# Side-chain swaps in a minibinder against a plant ubiquitin-like protein

The target was a ubiquitin-like domain-containing protein from flowering plants (Mesangiospermae).

Target sequence: MIEVVLNDRLGKKVRVKCNEDDTIGDLKKLVAAQTGTRADKIRIQKWYTIYKDHITLKDYEIHDGMGLELYYN

Starting minibinder sequence: GARATFRTFRRTRRIVLQYGDLLDERLTQAQFRALRRAFLLQIDIAGDAGDEALVERLQDGFEEFLELVRAFTDRAEARRAAQ

The two are predicted to dock like this:
């Protein structure tokens, strides 16, 4: 169980509890549920790495407390 | 750089596919972690340089690399379960 902090471009923070074995697709579903948005409209990235749905948080080395960038398509 | 990262991946893939059952699992996973970090670093370097084509190639390579890691890990787990 880890917590990630997603920052949107308006400065709003979304804190999501998840598992490191979750995929990015799973994370997008958690974000969608928490924000009332659609998971297929969500892009998550860090710097220049755009996170792909089928890859796990662990494989991207996403750790507890890490800040991620949240964009809506 | 990116050339070294791709060369290391291709060499690692060849060794794992040919000799995977003989490799030390802990050492091999440590080598995988180093290569994972190299891919992620090179993506950021290429992106900062504005080289979008290289970013795309590195991300594709990273996905291929993760498939290799999963296949190796699954095979090692299967061997342990059979013992």
């Amino acid at each position: 169980m880890i917590e990630v902090v997603l920052n949107d471009r308006l400065g709003k923070k979304v804190r999501v509890k998840c598992n490191e074995d979750d995929t990015i697709g799973d994370l997008k579903k958690l974000v969608a549920a928490q924000t009332g948005t659609r998971a297929d409209k969500i892009r998550i990235q860090k710097w220049y790495t755009i996170y792909k749905d089928h890859i796990t948080l662990k494989d991207y080395e996403i750790h507890d407390g890490m800040g991620l960038e949240l964009y809506y398509n | 750089g990116a050339r070294a990262t791709f060369r290391t991946f291709r060499r690692t893939r060849r060794i794992v596919l040919q000799y995977g059952d003989l490799l030390d699992e802990r050492l091999t996973q440590a080598q995988f972690r180093a290569l994972r970090r190299a891919f992620l670093l090179q993506i950021d370097i290429a992106g900062d340089a504005g080289d979008e084509a290289l970013v795309e190639r590195l991300q594709d390579g990273f996905e291929e690399f993760l498939e290799l890691v999963r296949a190796f890990t699954d095979r090692a787990e299967a061997r342990r379960a059979a013992q």

All structures and effects on binding were computed predictions, not measurements.

## Trial 1. L40F

L40, on helix 2 of the binder, lay against target Y60 and E61. With L40F present, the binder's predicted hold on the target was about the same, and the starting design remained the current lead. F40 met the same two residues, suggesting that either hydrophobic side chain could cover this patch.

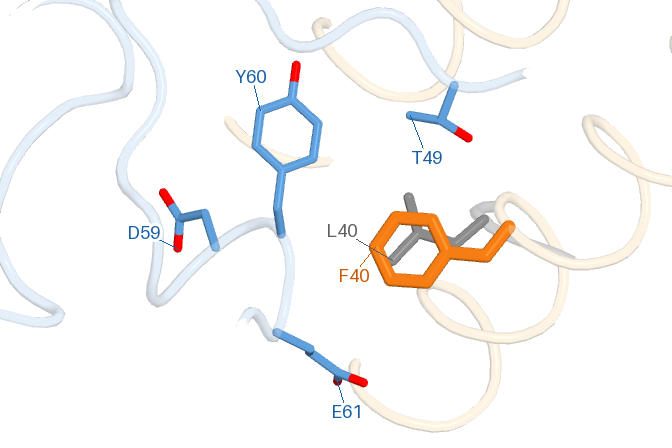
L40F beside target T49, D59, Y60 and E61, with the old side chain in gray, the new one in orange and the target's residues in blue. These views use one predicted model apiece and draw its polar contacts as dashes; the text follows the consensus of the predictions, so the two can differ.

## Trial 2. I43H

Binder I43, on helix 2, rested on T49 in a target loop. Against the current lead, I43H lost heavily on predicted binding and was discarded. The variant could not be placed reliably on the target. A flat, polar imidazole was probably a poor substitute for a branched hydrocarbon against the threonine.

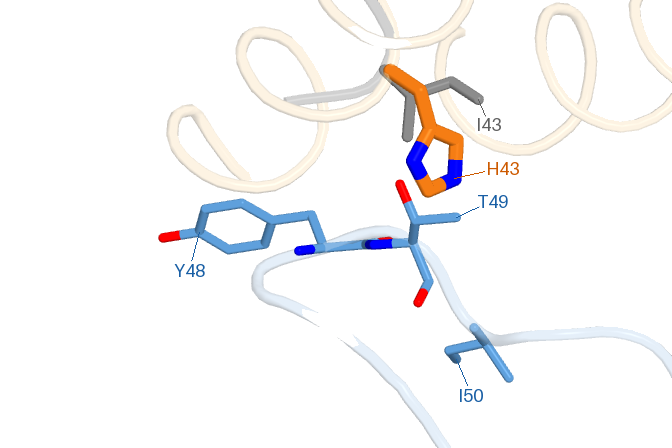
I43H superimposed on the earlier design's pose, near target Y48, T49 and I50.

## Trial 3. D44R+Q59L+E67V+E77A

On the binder, D44 of helix 2 hydrogen-bonded to the backbone of target Y48, while Q59 of helix 3 grazed target Y48, I50 and K52. Binder E67 and E77, also on helix 3, had no persistent partners. When the binder carried all four swaps, its computed affinity fell sharply, and none was kept. No dependable pose emerged. Losing the backbone hydrogen bond may have contributed, but no swap was isolated.

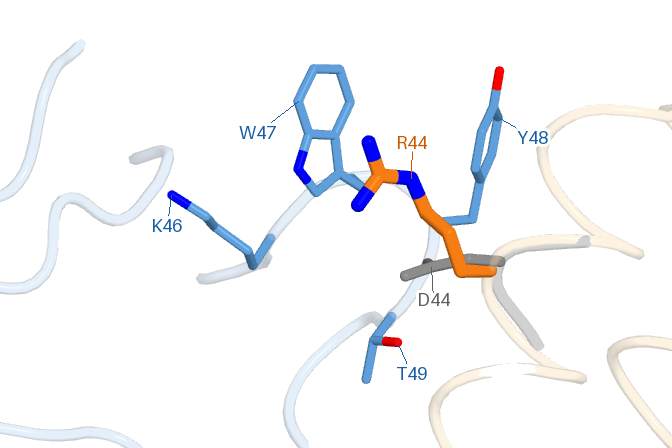
D44R superimposed on the earlier design's pose, near target K46, W47, Y48 and T49.

## Trial 4. R36K+D44V+D60W+L66K

Binder R36, on helix 2, formed a salt bridge and a backbone hydrogen bond with target D59 and leaned on target E61, while binder D44 bonded to the target's Y48 backbone. On helix 3, D60 had no regular contact, and L66 covered target I55 and D59. In the predictions, this mutant looked like a large step backward and was dropped. Its placement was uncertain. Lost hydrogen bonds and a charge introduced beside target I55 were both plausible causes.

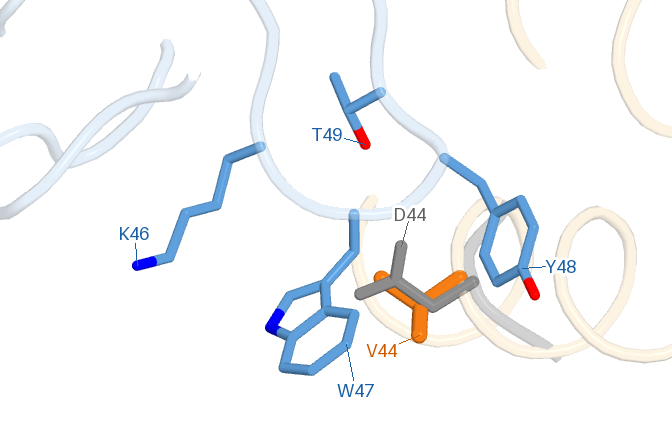
D44V overlaid on the earlier design's pose, with target K46, W47, Y48 and T49.

## Trial 5. R37N

Binder R37, on helix 2, lay along target E61 and formed a salt bridge with it. Swapping in R37N gave a much weaker predicted binder, so arginine stayed. No trustworthy complex was obtained. Asparagine, being short and neutral, presumably supplied neither the reach nor the charge to pair with the glutamate.

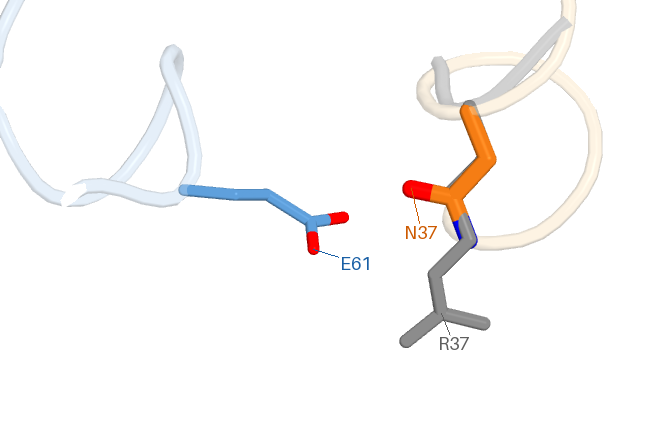
R37N beside target E61.

## Trial 6. E63S

Binder E63, on helix 3, lay against target K52 in a salt bridge and hydrogen-bonded to target H54. The computed expectation was that E63S greatly weakened binding, and it was rejected. The new contacts could not be established, but a small, uncharged serine seemed unlikely to span both loop residues.

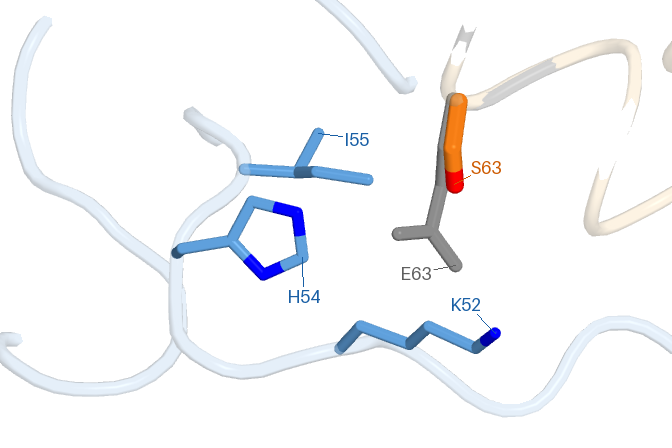
E63S overlaid on the earlier design's pose, with target K52, H54 and I55.

## Trial 7. E63D

This swap shortened binder E63, the partner of target K52 and H54, by one methylene while keeping its charge. With E63D present, the modelled hold on the target loosened drastically, and the current lead stood. The bound arrangement was unresolved. Negative charge alone appeared insufficient, perhaps because the carboxylate needed glutamate's length to reach its partners.

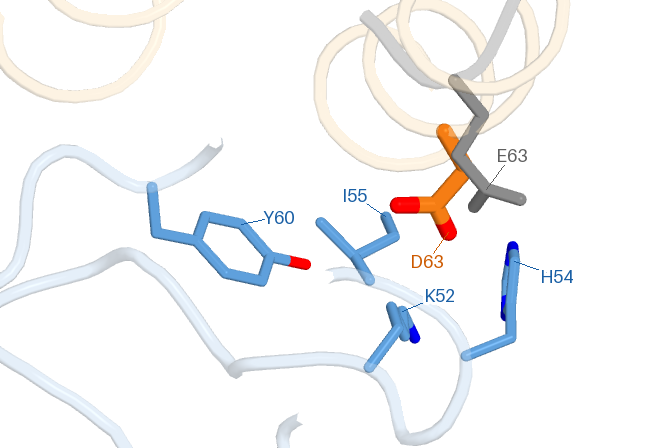
E63D beside target K52, H54, I55 and Y60.

## Trial 8. L40N+I43L+D48V+L66K

On binder helix 2, L40 contacted target Y60 and E61, I43 met target T49, and D48 brushed target Y48. On helix 3, L66 sat against target I55 and D59. Compared with the current lead, the combination lost by a wide margin on predicted binding and was set aside. It yielded no reliable pose. Making two hydrophobic contact residues polar may have been costly, although the four effects could not be separated.

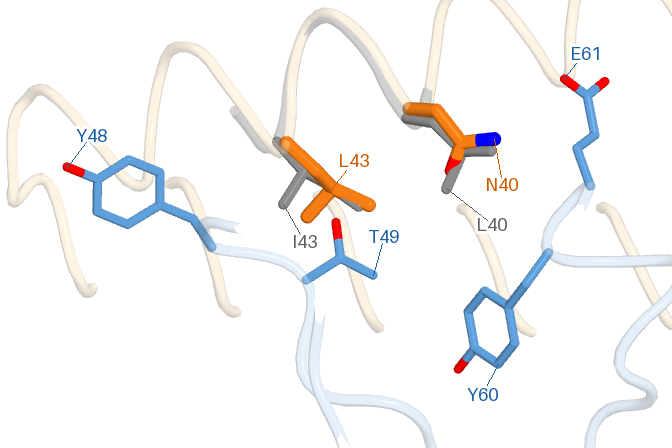
L40N+I43L superimposed on the earlier design's pose, near target Y48, T49, Y60 and E61.

## Trial 9. E63L

Here leucine replaced the binder glutamate that engaged target K52 and H54. When the binder carried E63L, its predicted affinity dropped steeply, and glutamate was retained. The variant's position on the target was uncertain. Leucine offered bulk without a polar group, so the three swaps at this site together suggested a need for both reach and hydrogen bonding.

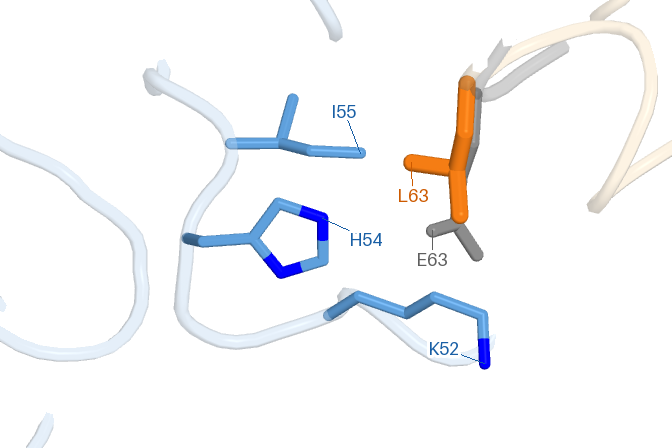
E63L beside target K52, H54 and I55.

## Trial 10. L40F+Q59N+E67V

Binder L40 lay on target Y60 and E61, binder Q59 skimmed target Y48, I50 and K52, and binder E67 had no lasting contact. The triple mutant looked like a large improvement in predicted binding and became the current lead.

Binder N59 hydrogen-bonded to the backbone of target Y48 and I50 and nestled against I50. F40 only grazed target T49, Y60 and E61, and V67 brushed target I55. Binder R36 moved its salt bridge from target D59 to E61, while binder R70 paired with target D59 and binder L66 reached target Y60. The binder lost R37's salt bridge and I43's packing against target T49.

The shorter amide of N59 plausibly fitted the loop backbone better than glutamine had. L40F alone had changed little, but this trial did not establish any single swap's share.

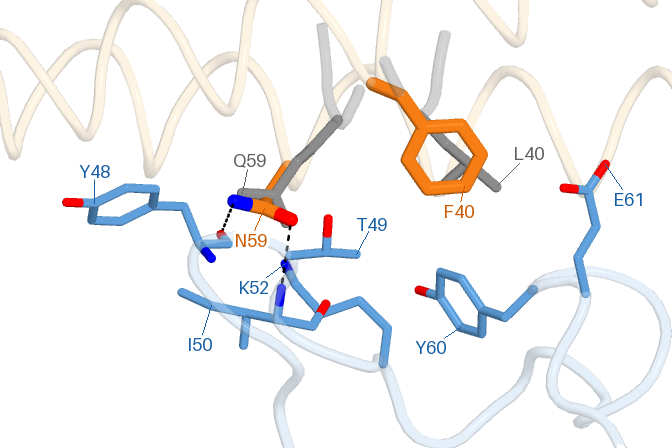
L40F+Q59N among target Y48, T49, I50, K52, Y60 and E61.

## Trial 11. D48E

In the current lead, binder D48 on helix 2 hydrogen-bonded to target Y48. Swapping in D48E left a far weaker predicted binder, which was not kept. E48 lay against the tyrosine without that bond, and binder N59 lost its packing on target I50. Binder L66 traded target Y60 for D59, while binder F40 gained target Y60 and binder R37 recovered its salt bridge. The longer side chain may have shifted the fit in this background, but these mixed changes did not explain the size of the loss.

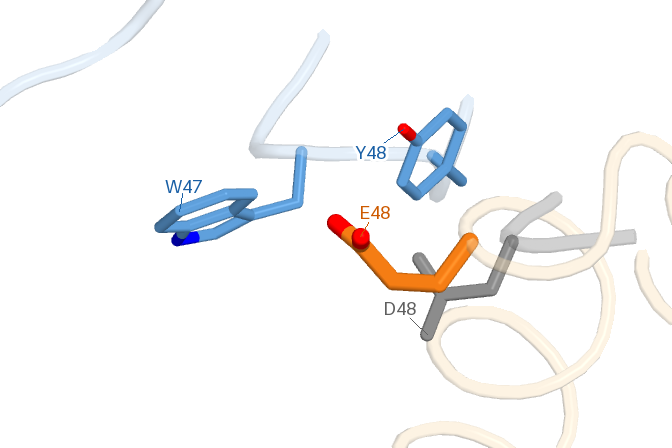
D48E beside target W47 and Y48.

## Trial 12. D44F

By this stage, binder D44 made only glancing contact with target W47 and Y48. The prediction was that D44F strengthened binding, and the variant became the current lead. F44 settled against target Y48, although binder D48 lost its hydrogen bond to that residue. A phenyl ring probably suited this aromatic loop better than a loosely engaged carboxylate.

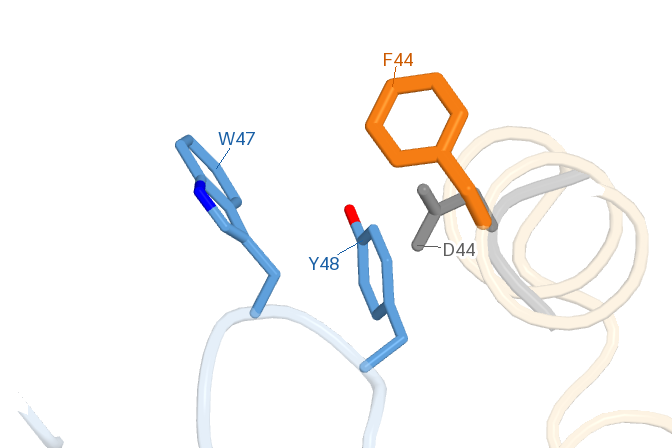
D44F beside target W47 and Y48.

## Trial 13. F44R+D48E+N59Q+G61A

Binder F44 rested on target Y48, which binder D48 touched lightly. On helix 3, N59 held the backbone of target Y48 and I50, and G61 had no consistent partner. With these swaps present, the predicted hold loosened, and the current lead was retained.

R44 lay against target W47, E48 met target Y48, and A61 remained unengaged. Q59 kept only the backbone bond to target I50. Binder F40 and F62 gained contact with target T49, but binder D60 and E63 lost salt bridges to target K52. Removing the aromatic ring and a backbone bond may have outweighed the gains.

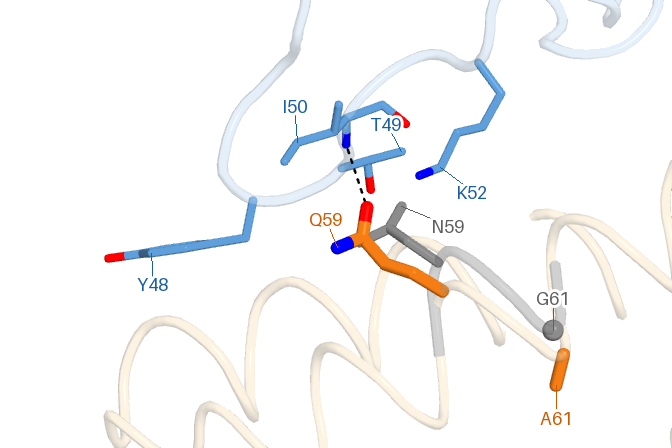
N59Q+G61A with target Y48, T49, I50 and K52.

## Trial 14. L41R+D48E+D60R+F62L

On binder helix 2, L41 had no stable contact and D48 grazed target Y48. On helix 3, D60 formed a salt bridge with target K52, and F62 lay on target Y60. Against the current lead, this combination won on predicted binding, and all four swaps were carried forward.

E48 now both packed against target Y48 and hydrogen-bonded to it, L62 kept the contact with target Y60, and neither new arginine engaged the target steadily. Binder F40 settled onto target T49 and Y60, and binder L66 gained target D59, although both salt bridges to target K52 disappeared. The smaller L62 may have allowed closer seating, but no swap could be credited alone, particularly as D48E by itself had fared poorly in an earlier background.

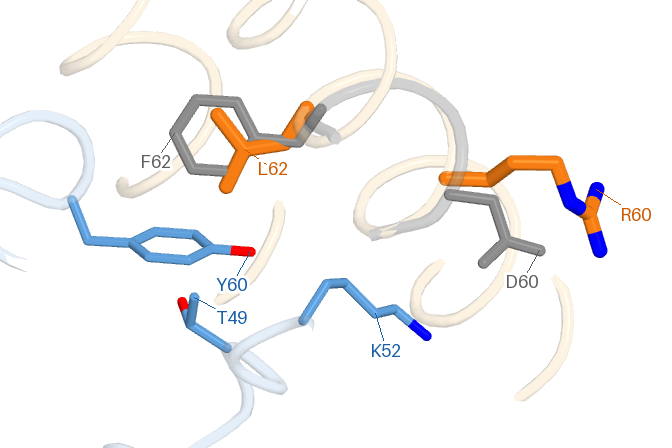
D60R+F62L with target T49, K52 and Y60.

## Trial 15. N59A

Binder N59 bonded to the backbone of target Y48 and I50 and lay against I50. When the binder carried N59A, its computed affinity fell sharply, so asparagine stayed. A59 made no sustained contact, and renewed packing of binder I43 on target T49 did not compensate. This single swap supported the inference that the amide anchored the binder to the loop.

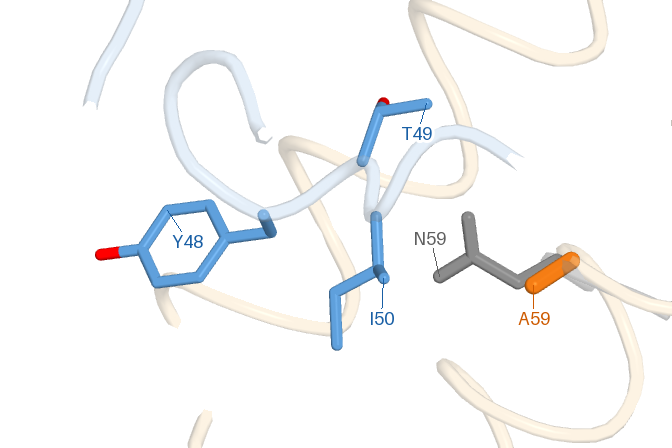
N59A beside target Y48, T49 and I50.

## Trial 16. Q18R+R33K+R60D+E64R

Binder R33, on helix 2, brushed target E61, whereas binder Q18 on helix 1 and R60 and E64 on helix 3 had no persistent contacts. In predicted binding the mutant looked about level with the current lead, which was kept. K33 still only brushed target E61, and the others remained unengaged, suggesting that these peripheral positions mattered little in combination.

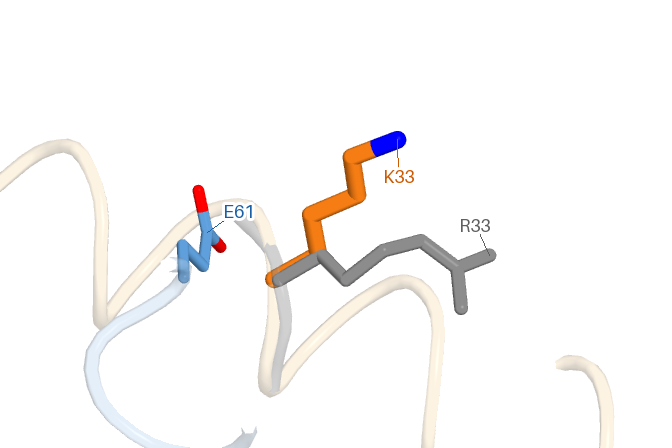
R33K beside target E61.

## The best design and the target's preferences

The best design came from trial 14 and carried L40F+L41R+D44F+D48E+Q59N+D60R+F62L+E67V. It was predicted to bind far better than the starting design, with a confidently modelled interface.

Final sequence: GARATFRTFRRTRRIVLQYGDLLDERLTQAQFRALRRAFFRQIFIAGEAGDEALVERLNRGLEEFLVLVRAFTDRAEARRAAQ

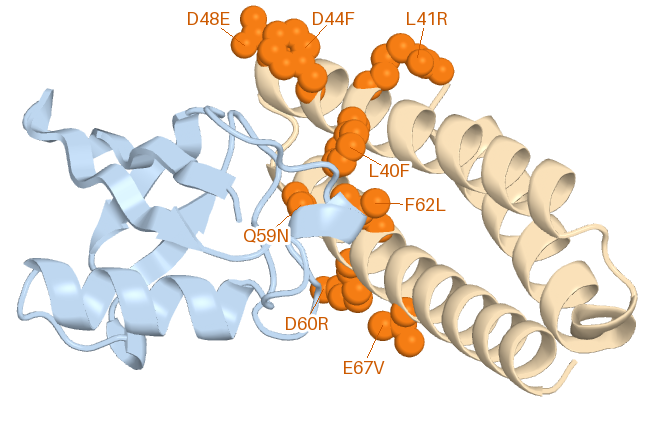
The whole final complex, with the target in pale blue, the binder in pale orange and side chains that differ from the start as orange spheres.

The predictions favored a binder with precisely sized polar side chains on helix 3: asparagine at 59 for the backbone of target Y48 and I50, and glutamate at 63 for target K52 and H54. In the favored design, arginines at binder positions 36, 37 and 70 paired with the target's acidic D59 and E61.

They also favored hydrophobic cover for the target's aromatic residues. Binder F44 lay on target W47 and Y48, binder I43 on target Y48, and binder F40, L62 and L66 around target Y60, with L66 also covering target I55. Glutamate at binder position 48 depended on context, appearing in an improved design only where it both packed against and hydrogen-bonded to target Y48.

The clearest binder swaps to avoid were R37N, I43H, N59A and replacement of E63 by serine, aspartate or leucine. Asparagine at 40, arginine at 44 and lysine at 66 were also disfavored in the predictions, though only as parts of combinations.